The target is an Imm33 domain-containing immunity protein from Cobetia, possibly just one domain of it. The site spans several strands and adjoining loops, mixing aromatic, aliphatic and charged side chains.

Target sequence: MVLSELQIAMCEKHDAEYKPCMLSEIAGVAIDTVGLQPIQGVRLEGVKGETGWYLWAGDYSDTDDFFKPVHLEHIDKFFPEVKSYLGLGAGYKFIIDDEGYEDVWYEGCS

Starting antibody Fv: VH: EVQLVESGGNLVQPGGSLRLSCEVSGFTGGPFFSSWVRQAPGQGLEWLSIISKLGGTDYAESVKDRFTISRPDSKNTLYLQMNSLRAEDTGTYFCARSLLPGGPLFVVWGQGTTVTVSS VL: DIQMTQSPSSLSASVGDRVTITCQASQDDDSNLNWYQQKPGKAPKLLIYGAKNRHTGVSSKFSGSGSGTHFTLTISSLQPEDIATYYCQQEYYLEGSFGGGTKVEIK

Predicted starting complex, target first:
Amino acid sequence: MVLSELQIAMCEKHDAEYKPCMLSEIAGVAIDTVGLQPIQGVRLEGVKGETGWYLWAGDYSDTDDFFKPVHLEHIDKFFPEVKSYLGLGAGYKFIIDDEGYEDVWYEGCS
Amino acid sequence: EVQLVESGGNLVQPGGSLRLSCEVSGFTGGPFFSSWVRQAPGQGLEWLSIISKLGGTDYAESVKDRFTISRPDSKNTLYLQMNSLRAEDTGTYFCARSLLPGGPLFVVWGQGTTVTVSS
Amino acid sequence: DIQMTQSPSSLSASVGDRVTITCQASQDDDSNLNWYQQKPGKAPKLLIYGAKNRHTGVSSKFSGSGSGTHFTLTISSLQPEDIATYYCQQEYYLEGSFGGGTKVEIK
Repeated sequence: MVLSELQIAMCEKHDAEYKPCMLSEIAGVAIDTVGLQPIQGVRLEGVKGETGWYLWAGDYSDTDDFFKPVHLEHIDKFFPEVKSYLGLGAGYKFIIDDEGYEDVWYEGCS
Repeated sequence: EVQLVESGGNLVQPGGSLRLSCEVSGFTGGPFFSSWVRQAPGQGLEWLSIISKLGGTDYAESVKDRFTISRPDSKNTLYLQMNSLRAEDTGTYFCARSLLPGGPLFVVWGQGTTVTVSS
Repeated sequence: DIQMTQSPSSLSASVGDRVTITCQASQDDDSNLNWYQQKPGKAPKLLIYGAKNRHTGVSSKFSGSGSGTHFTLTISSLQPEDIATYYCQQEYYLEGSFGGGTKVEIK
């Protein structure tokens, strides 16, 4: 399986430039939400060493410890379902569930 | 709504140190960045530093190795530690925060705190 | 790194005039180009993000345009409350992210 081809196809589907992540970079992952639905992601501009991705399932929480730093190479332990979306650039969001629902959009407009 | 209030600006001698604070209140509703921006008297804005929700940081070259941005343990307080201060560090220091994922980084600004570096 | 060149550095115009401020980036990138208003003694305030999108609550007299390396902010009818310095800003690099500012005054 060629993950980069899946990510490029996702970007083309949404008219987005391909912005790949490095496996050594860090994403924010709400580890305690694994197993809940739906799975959600948002991408901010990253600082050095960070992808800018923040990933969770179920309800969002504004607590300071909701997201844990996770090296992207370990994402399969938590949210394997999100990998094809991770090439979307800063400003993109997605929601997916285990029944085939998918919504992807650019957040930065009203 | 999110509000930011800076404090800790003071008169300090060259070579000295100072720590600025930014108290954050309100609900953001999503992941965000926080930043420090300064403005020398009569001059433009200069983006100094940024910190992510995960603690990743970056700095402008003019302050790299002298300034440190931090947001320690579950506090709603952002800090800027300034060491080896120089006359050109004189100015008003603003904290700022993003409110939208992938959107503009400086949606909410504090009122600023003034730092004067003078012998 | 990106250099943001903003012009003019200052201008004076009459009440009711249409005012245009320009910002030139040294290279094209895919980050947001934003515009801020700063009144004397106050913090900056976001006006326009993503080159052309007005922030919530910003008057429709402000409009942004441009893409690539050339951007403009237009004030359709200048009023006394619009006396301020206006800054463009590119979010891709910290160094040189803000333009030098345009001070707008009324004759």

Every structure and binding verdict here comes from computation, not experiment. H: and L: mark the antibody's heavy and light chains, and unprefixed residues belong to the target. Numbering is sequential along each chain.

The first variant has tyrosine in place of H:Phe33 and histidine in place of H:Asp58. Computed binding goes up, making it the incumbent, the design that later changes build on. The CDR-H1 ring leaves Gly46 but stays against Leu44, Glu45 and Val47, and now hydrogen-bonds to the Glu45 backbone. Neither residue at H:58 holds a target contact, so the added hydroxyl is the likelier cause.

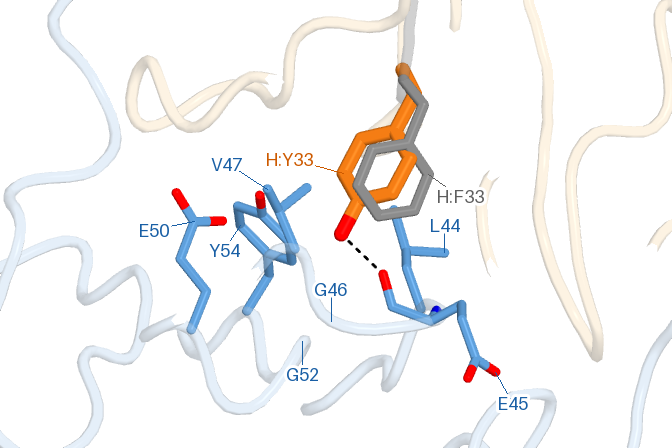
Tyrosine (orange) in place of H:Phe33 (gray), with target Leu44, Glu45 and Val47 in blue. Each close-up shows one of several predicted models, with close polar atoms joined by dashes; only those that persist from model to model count as bonds in the text.

With glutamine in place of H:Gly30 and isoleucine in place of H:Ser52, computed binding drops sharply. The glycine backbone was hydrogen-bonded to Tyr60, and the serine to Glu50. No reliable pose emerges, but isoleucine has no hydroxyl to offer a carboxylate, which may be part of the cost.

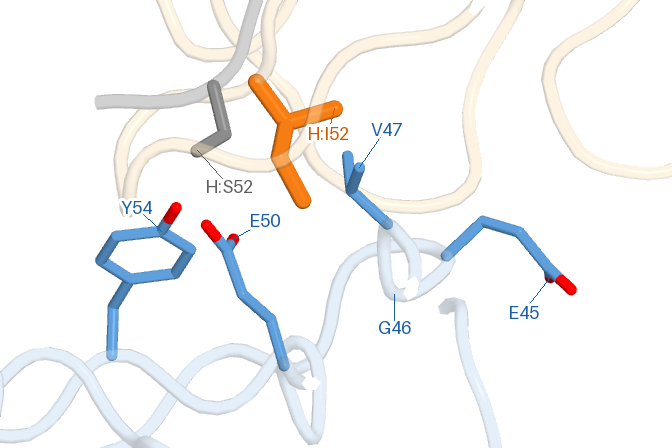
Isoleucine in place of H:Ser52, overlaid on the earlier pose near Glu50.

Next come glutamate in place of H:Gly56 and arginine in place of H:Val107, and computed binding goes far down. The glycine backbone bonded to Glu50, while the valine rested on Cys109. The new arrangement is uncertain, though repulsion between the two glutamates is a reasonable suspect.

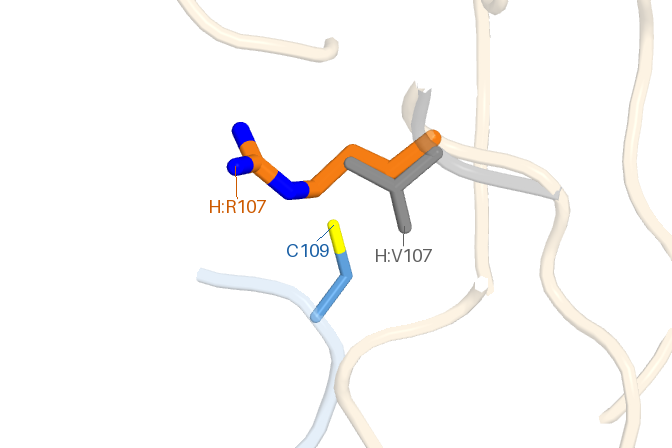
Arginine in place of H:Val107, overlaid on the earlier pose near Cys109.

Serine in place of H:Gly56, with proline in place of H:Leu100, raises computed binding, and both are kept. The small, neutral serine lies against Val47 and Glu50 and hydrogen-bonds to the latter. In CDR-H3, proline trades leucine's Glu45 contacts for Leu44 and Lys93, while H:Pro101 takes over the backbone bond to Glu45. Either change could be responsible.

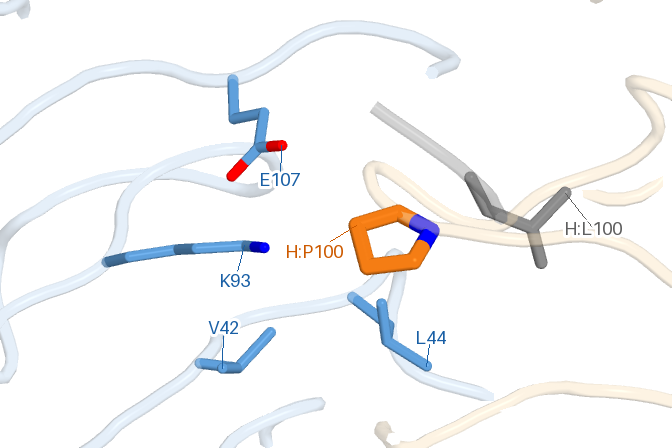
Proline in place of H:Leu100 near Leu44 and Lys93, with the old binder overlaid on the new pose.

Leucine in place of H:Pro104 and proline in place of H:Leu105 send computed binding down. The new leucine reaches Glu45, but H:105 lets go of Cys109. H:Pro101 also loses its bond to Glu45, and L:Glu91 ends up near that like charge. Moving the proline probably reshapes CDR-H3 unfavorably.

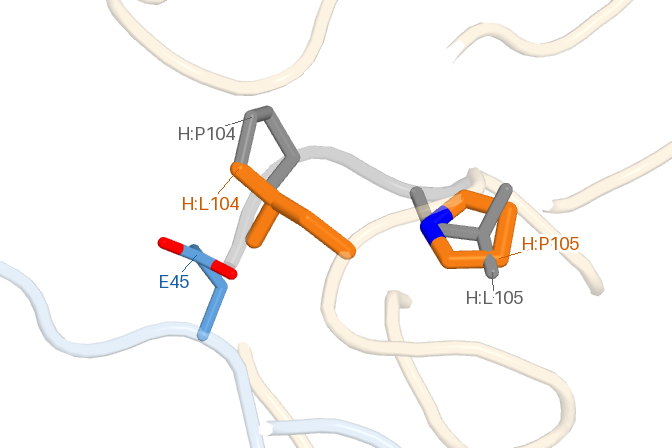
Leucine in place of H:Pro104 and proline in place of H:Leu105, with Glu45 and the old binder overlaid on the new pose.

Pairing phenylalanine in place of H:Lys53 with leucine in place of H:Pro104 lowers computed binding greatly. The ring keeps lysine's Tyr54 contact and adds Phe67, but H:Leu54 loses Phe67, suggesting that the neighbors compete for space. H:Leu104 has no lasting contact here, yet it could share the blame.

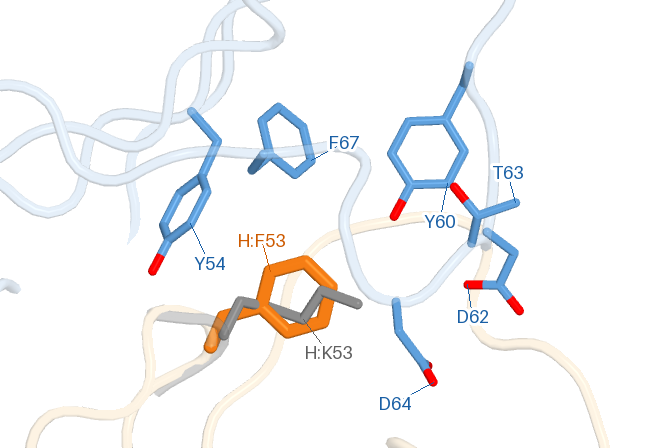
Phenylalanine in place of H:Lys53, beside Tyr54 and Phe67.

Another variant puts valine in place of each of H:Lys53, H:Ser98 and L:Leu94. Computed binding rises, and this becomes the incumbent. H:Val53 still meets Tyr54, H:98 stays off the target, and L:Val94 keeps Glu45 while losing Val47. Framework H:Lys75 gains a contact with Asp64. A compact valine may cover Tyr54 with less loss of freedom than lysine, but the contacts single out no cause.

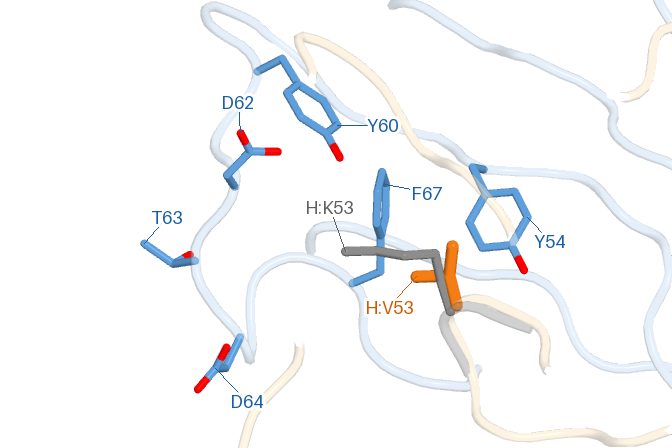
Valine in place of H:Lys53, with Tyr54, Asp64 and Phe67.

With isoleucine in place of H:Pro31 and tyrosine in place of H:Gly103, computed binding falls steeply. Isoleucine keeps proline's partners, Tyr54 and Tyr60, and adds Phe67, while the tyrosine finds Cys109. H:Lys75 loses a backbone bond to Asp64, but the contacts hardly explain such a fall. Proline and glycine both influence loop shape, which may matter more.

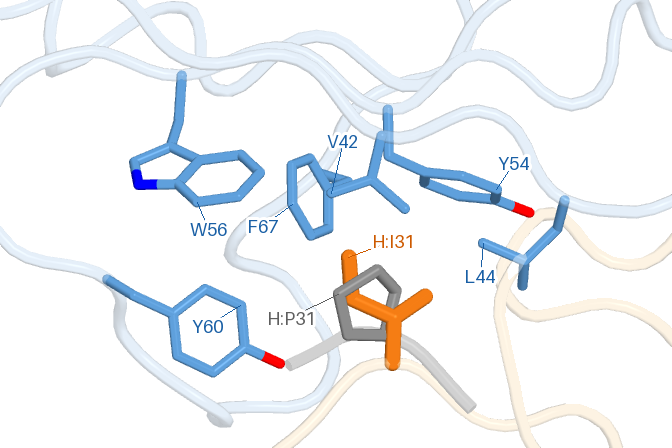
Isoleucine in place of H:Pro31, among Tyr54, Tyr60 and Phe67.

Tyrosine in place of H:Gly103 returns alongside phenylalanine in place of L:Asn32, and computed binding is again much lower. The tyrosine touches Glu45, where glycine had no steady partner, and L:32 remains out of contact. Nothing in these contacts accounts for the loss.

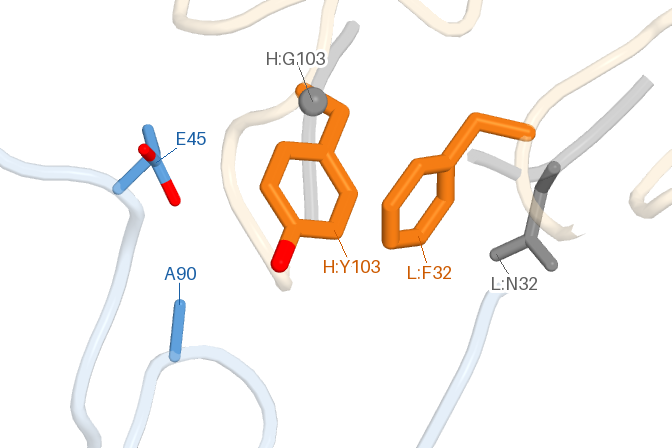
Tyrosine in place of H:Gly103 and phenylalanine in place of L:Asn32, with Glu45 and Ala90.

Threonine in place of H:Gly29, arginine in place of H:Leu54 and serine in place of H:Thr57 together cut computed binding severely. The complex cannot be placed with confidence. H:Gly29 and H:Thr57 only grazed the target, whereas H:Leu54 nestled among Gly28, Glu50, Tyr54, Phe67 and Pro69. A long, charged arginine probably fits this largely nonpolar patch poorly, despite Glu50.

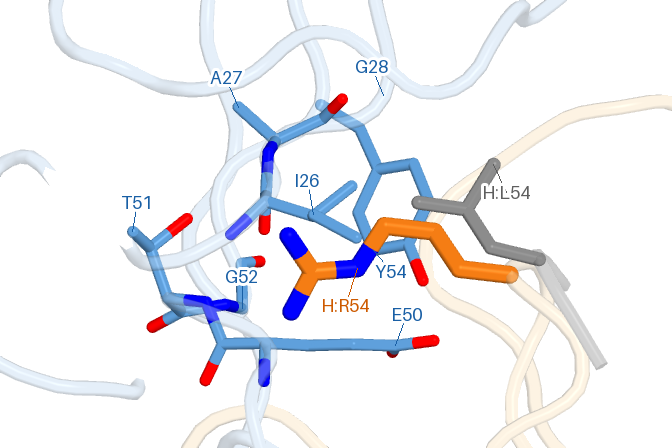
Arginine in place of H:Leu54, overlaid on the earlier pose near Gly28, Glu50 and Tyr54.

Combining isoleucine in place of H:Pro31 with phenylalanine in place of L:Asn32 takes computed binding far down. The antibody docks differently: H:31 keeps Tyr54 but leaves Tyr60 for Lys68, Pro69 and a backbone bond with Phe67. L:32 still has no steady partner. The new contacts apparently cannot replace the original fit.

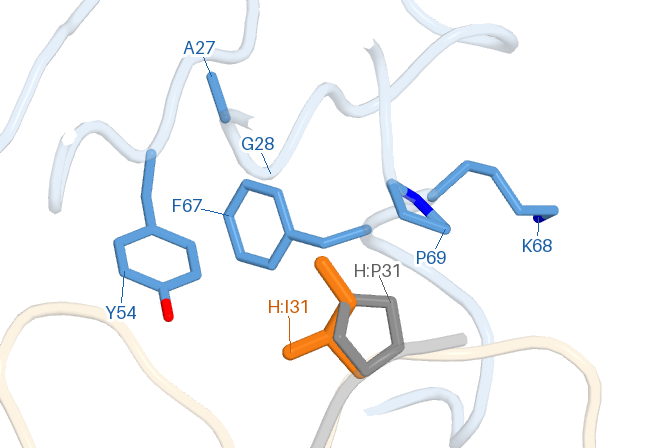
Isoleucine in place of H:Pro31 near Phe67, Lys68 and Pro69, with the old binder overlaid on the new pose.

For isoleucine in place of H:Pro31 plus tyrosine in place of H:Phe32, computed binding shows a large drop. Isoleucine adds Leu44 and Phe67, and neither ring at H:32 engages the target. Meanwhile H:Phe27 and H:Thr28 lose their hold on Asp62, so the extra packing seems to come at the expense of that anchor.

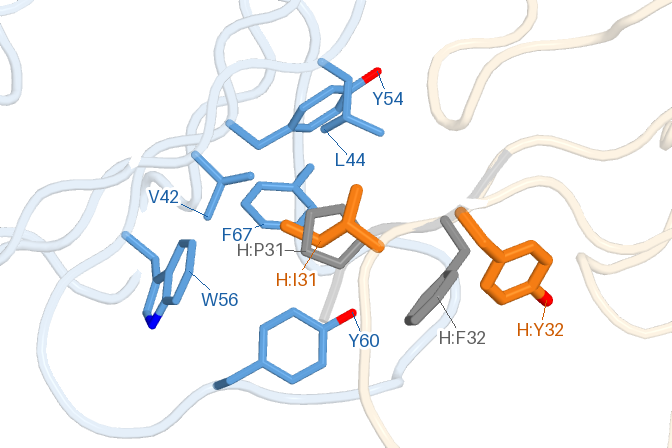
Isoleucine in place of H:Pro31 and tyrosine in place of H:Phe32, with Leu44, Tyr60 and Phe67.

A variant carrying isoleucine in place of H:Pro31, tyrosine in place of H:Gly103 and leucine in place of H:Pro104 sees computed binding plunge. Isoleucine again adds Leu44 and Phe67, tyrosine reaches Gly108, and leucine finds no steady partner. The pose shifts, and losing the H:Thr28 backbone bond to Asp62 and the L:Val94 contact with Glu45 may outweigh those gains.

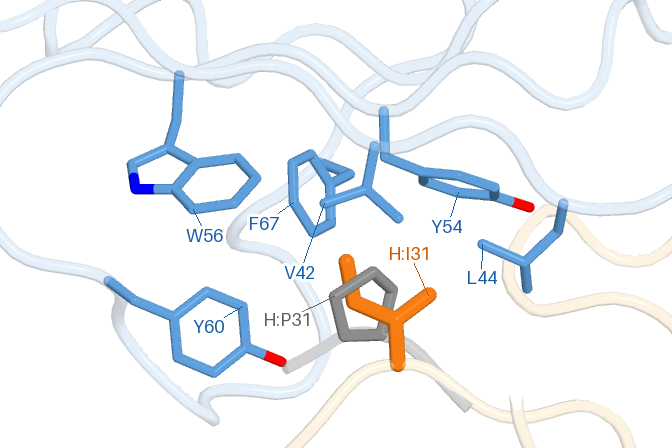
Isoleucine in place of H:Pro31, with Leu44, Tyr54, Tyr60 and Phe67.

When isoleucine in place of H:Pro31 accompanies serine in place of L:Asp30, computed binding goes down heavily. The serine gains a hydrogen bond to Glu107, but in a different pose, with H:31 again leaving Tyr60 for Lys68 and Pro69. Isoleucine is never tested alone, yet its poor showing with every partner suggests that proline helps shape CDR-H1.

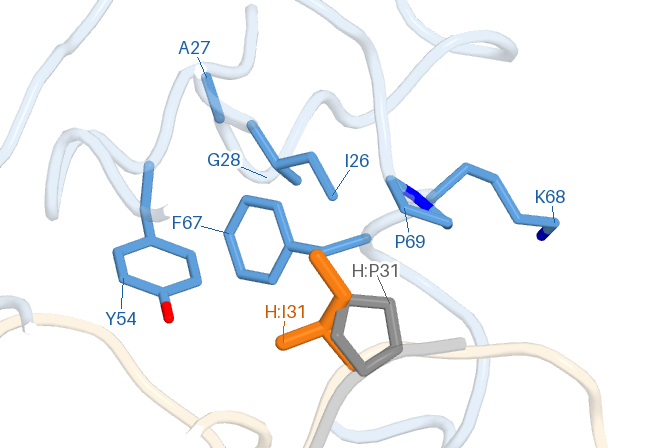
Isoleucine in place of H:Pro31 near Tyr54, Lys68 and Pro69, with the old binder overlaid on the new pose.

Tyrosine in place of H:Thr28 and phenylalanine in place of H:Leu54 leave computed binding far below the incumbent's. There is no trustworthy pose to inspect. Threonine bonded to Asp62 through both backbone and side chain, and leucine occupied the patch by Tyr54 and Phe67. A ring may be too bulky at either position.

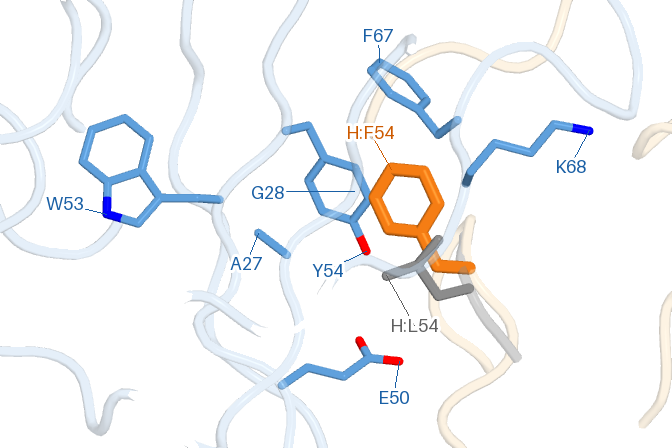
Phenylalanine in place of H:Leu54, overlaid on the earlier pose near Tyr54 and Phe67.

With phenylalanine in place of H:Ser56 and lysine in place of L:Tyr93, computed binding holds roughly level, so the incumbent stays. The ring adds Ile26 and Gly49 but gives up serine's hydrogen bond to Glu50. Lysine loses tyrosine's bond to the Lys48 backbone and merely brushes Glu45. Broader packing plausibly offsets the lost bonds.

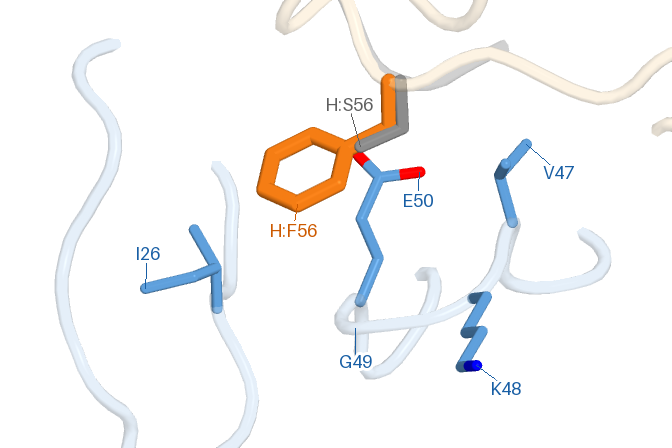
Phenylalanine in place of H:Ser56, beside Ile26, Val47, Gly49 and Glu50.

Lysine in place of H:Thr57, together with phenylalanine in place of L:Tyr93, brings computed binding sharply down. Both residues at H:57 only skim the target, and phenylalanine lacks the hydroxyl that bonded to the Lys48 backbone. The previous variant lost that bond with little net effect, however, so it is an incomplete explanation.

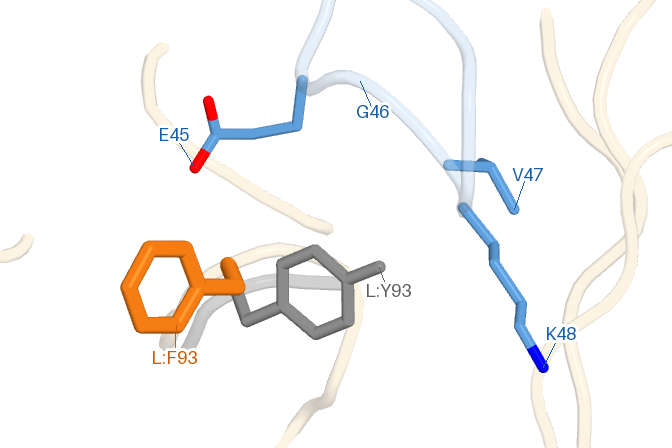
Phenylalanine in place of L:Tyr93, with Glu45 and Lys48.

The best design overall is the seventh variant, with computed binding far above that of the start. Its accumulated changes are H:Tyr33, H:Val53, H:Ser56, H:His58, H:Val98, H:Pro100 and L:Val94, and its interface is predicted with confidence.

Final design: VH: EVQLVESGGNLVQPGGSLRLSCEVSGFTGGPFYSSWVRQAPGQGLEWLSIISVLGSTHYAESVKDRFTISRPDSKNTLYLQMNSLRAEDTGTYFCARVLPPGGPLFVVWGQGTTVTVSS VL: DIQMTQSPSSLSASVGDRVTITCQASQDDDSNLNWYQQKPGKAPKLLIYGAKNRHTGVSSKFSGSGSGTHFTLTISSLQPEDIATYYCQQEYYVEGSFGGGTKVEIK

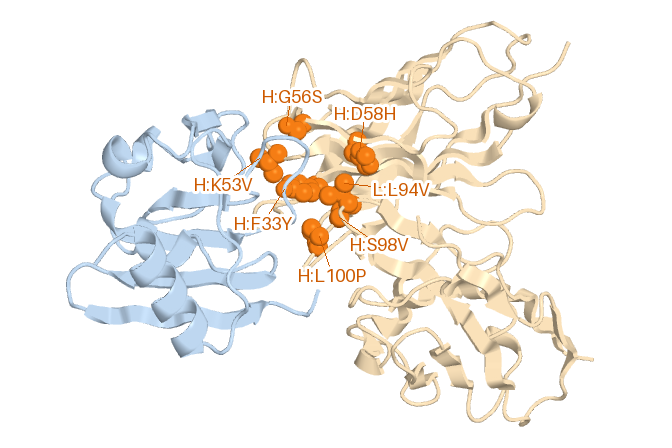
The final complex, with the target pale blue, the binder pale orange and the changed side chains as orange spheres.

The predictions favor an interface carried by CDR-H1 and CDR-H2. In CDR-H1, that means threonine at H:28 bonding to Asp62, proline at H:31 against Tyr54 and Tyr60, and tyrosine at H:33 reaching the Glu45 backbone. In CDR-H2, it means aliphatic side chains at H:53 and H:54 around Tyr54, flanked by small hydroxyl donors to Glu50 at H:52 and H:56, although H:56 appears to tolerate a ring. H:Pro100 on Leu44, H:Lys75 on Asp64, L:Tyr49 on Gly108 and Cys109, and L:Tyr93 at Lys48 lend support.

With the caveat that every change came in company, the predictions argue against an acid facing Glu50, arginine or phenylalanine at H:54, and bulkier replacements for H:Pro31, H:Gly103 and H:Pro104. They favor preserving the loops and their hydrogen bonds over simply adding contacts.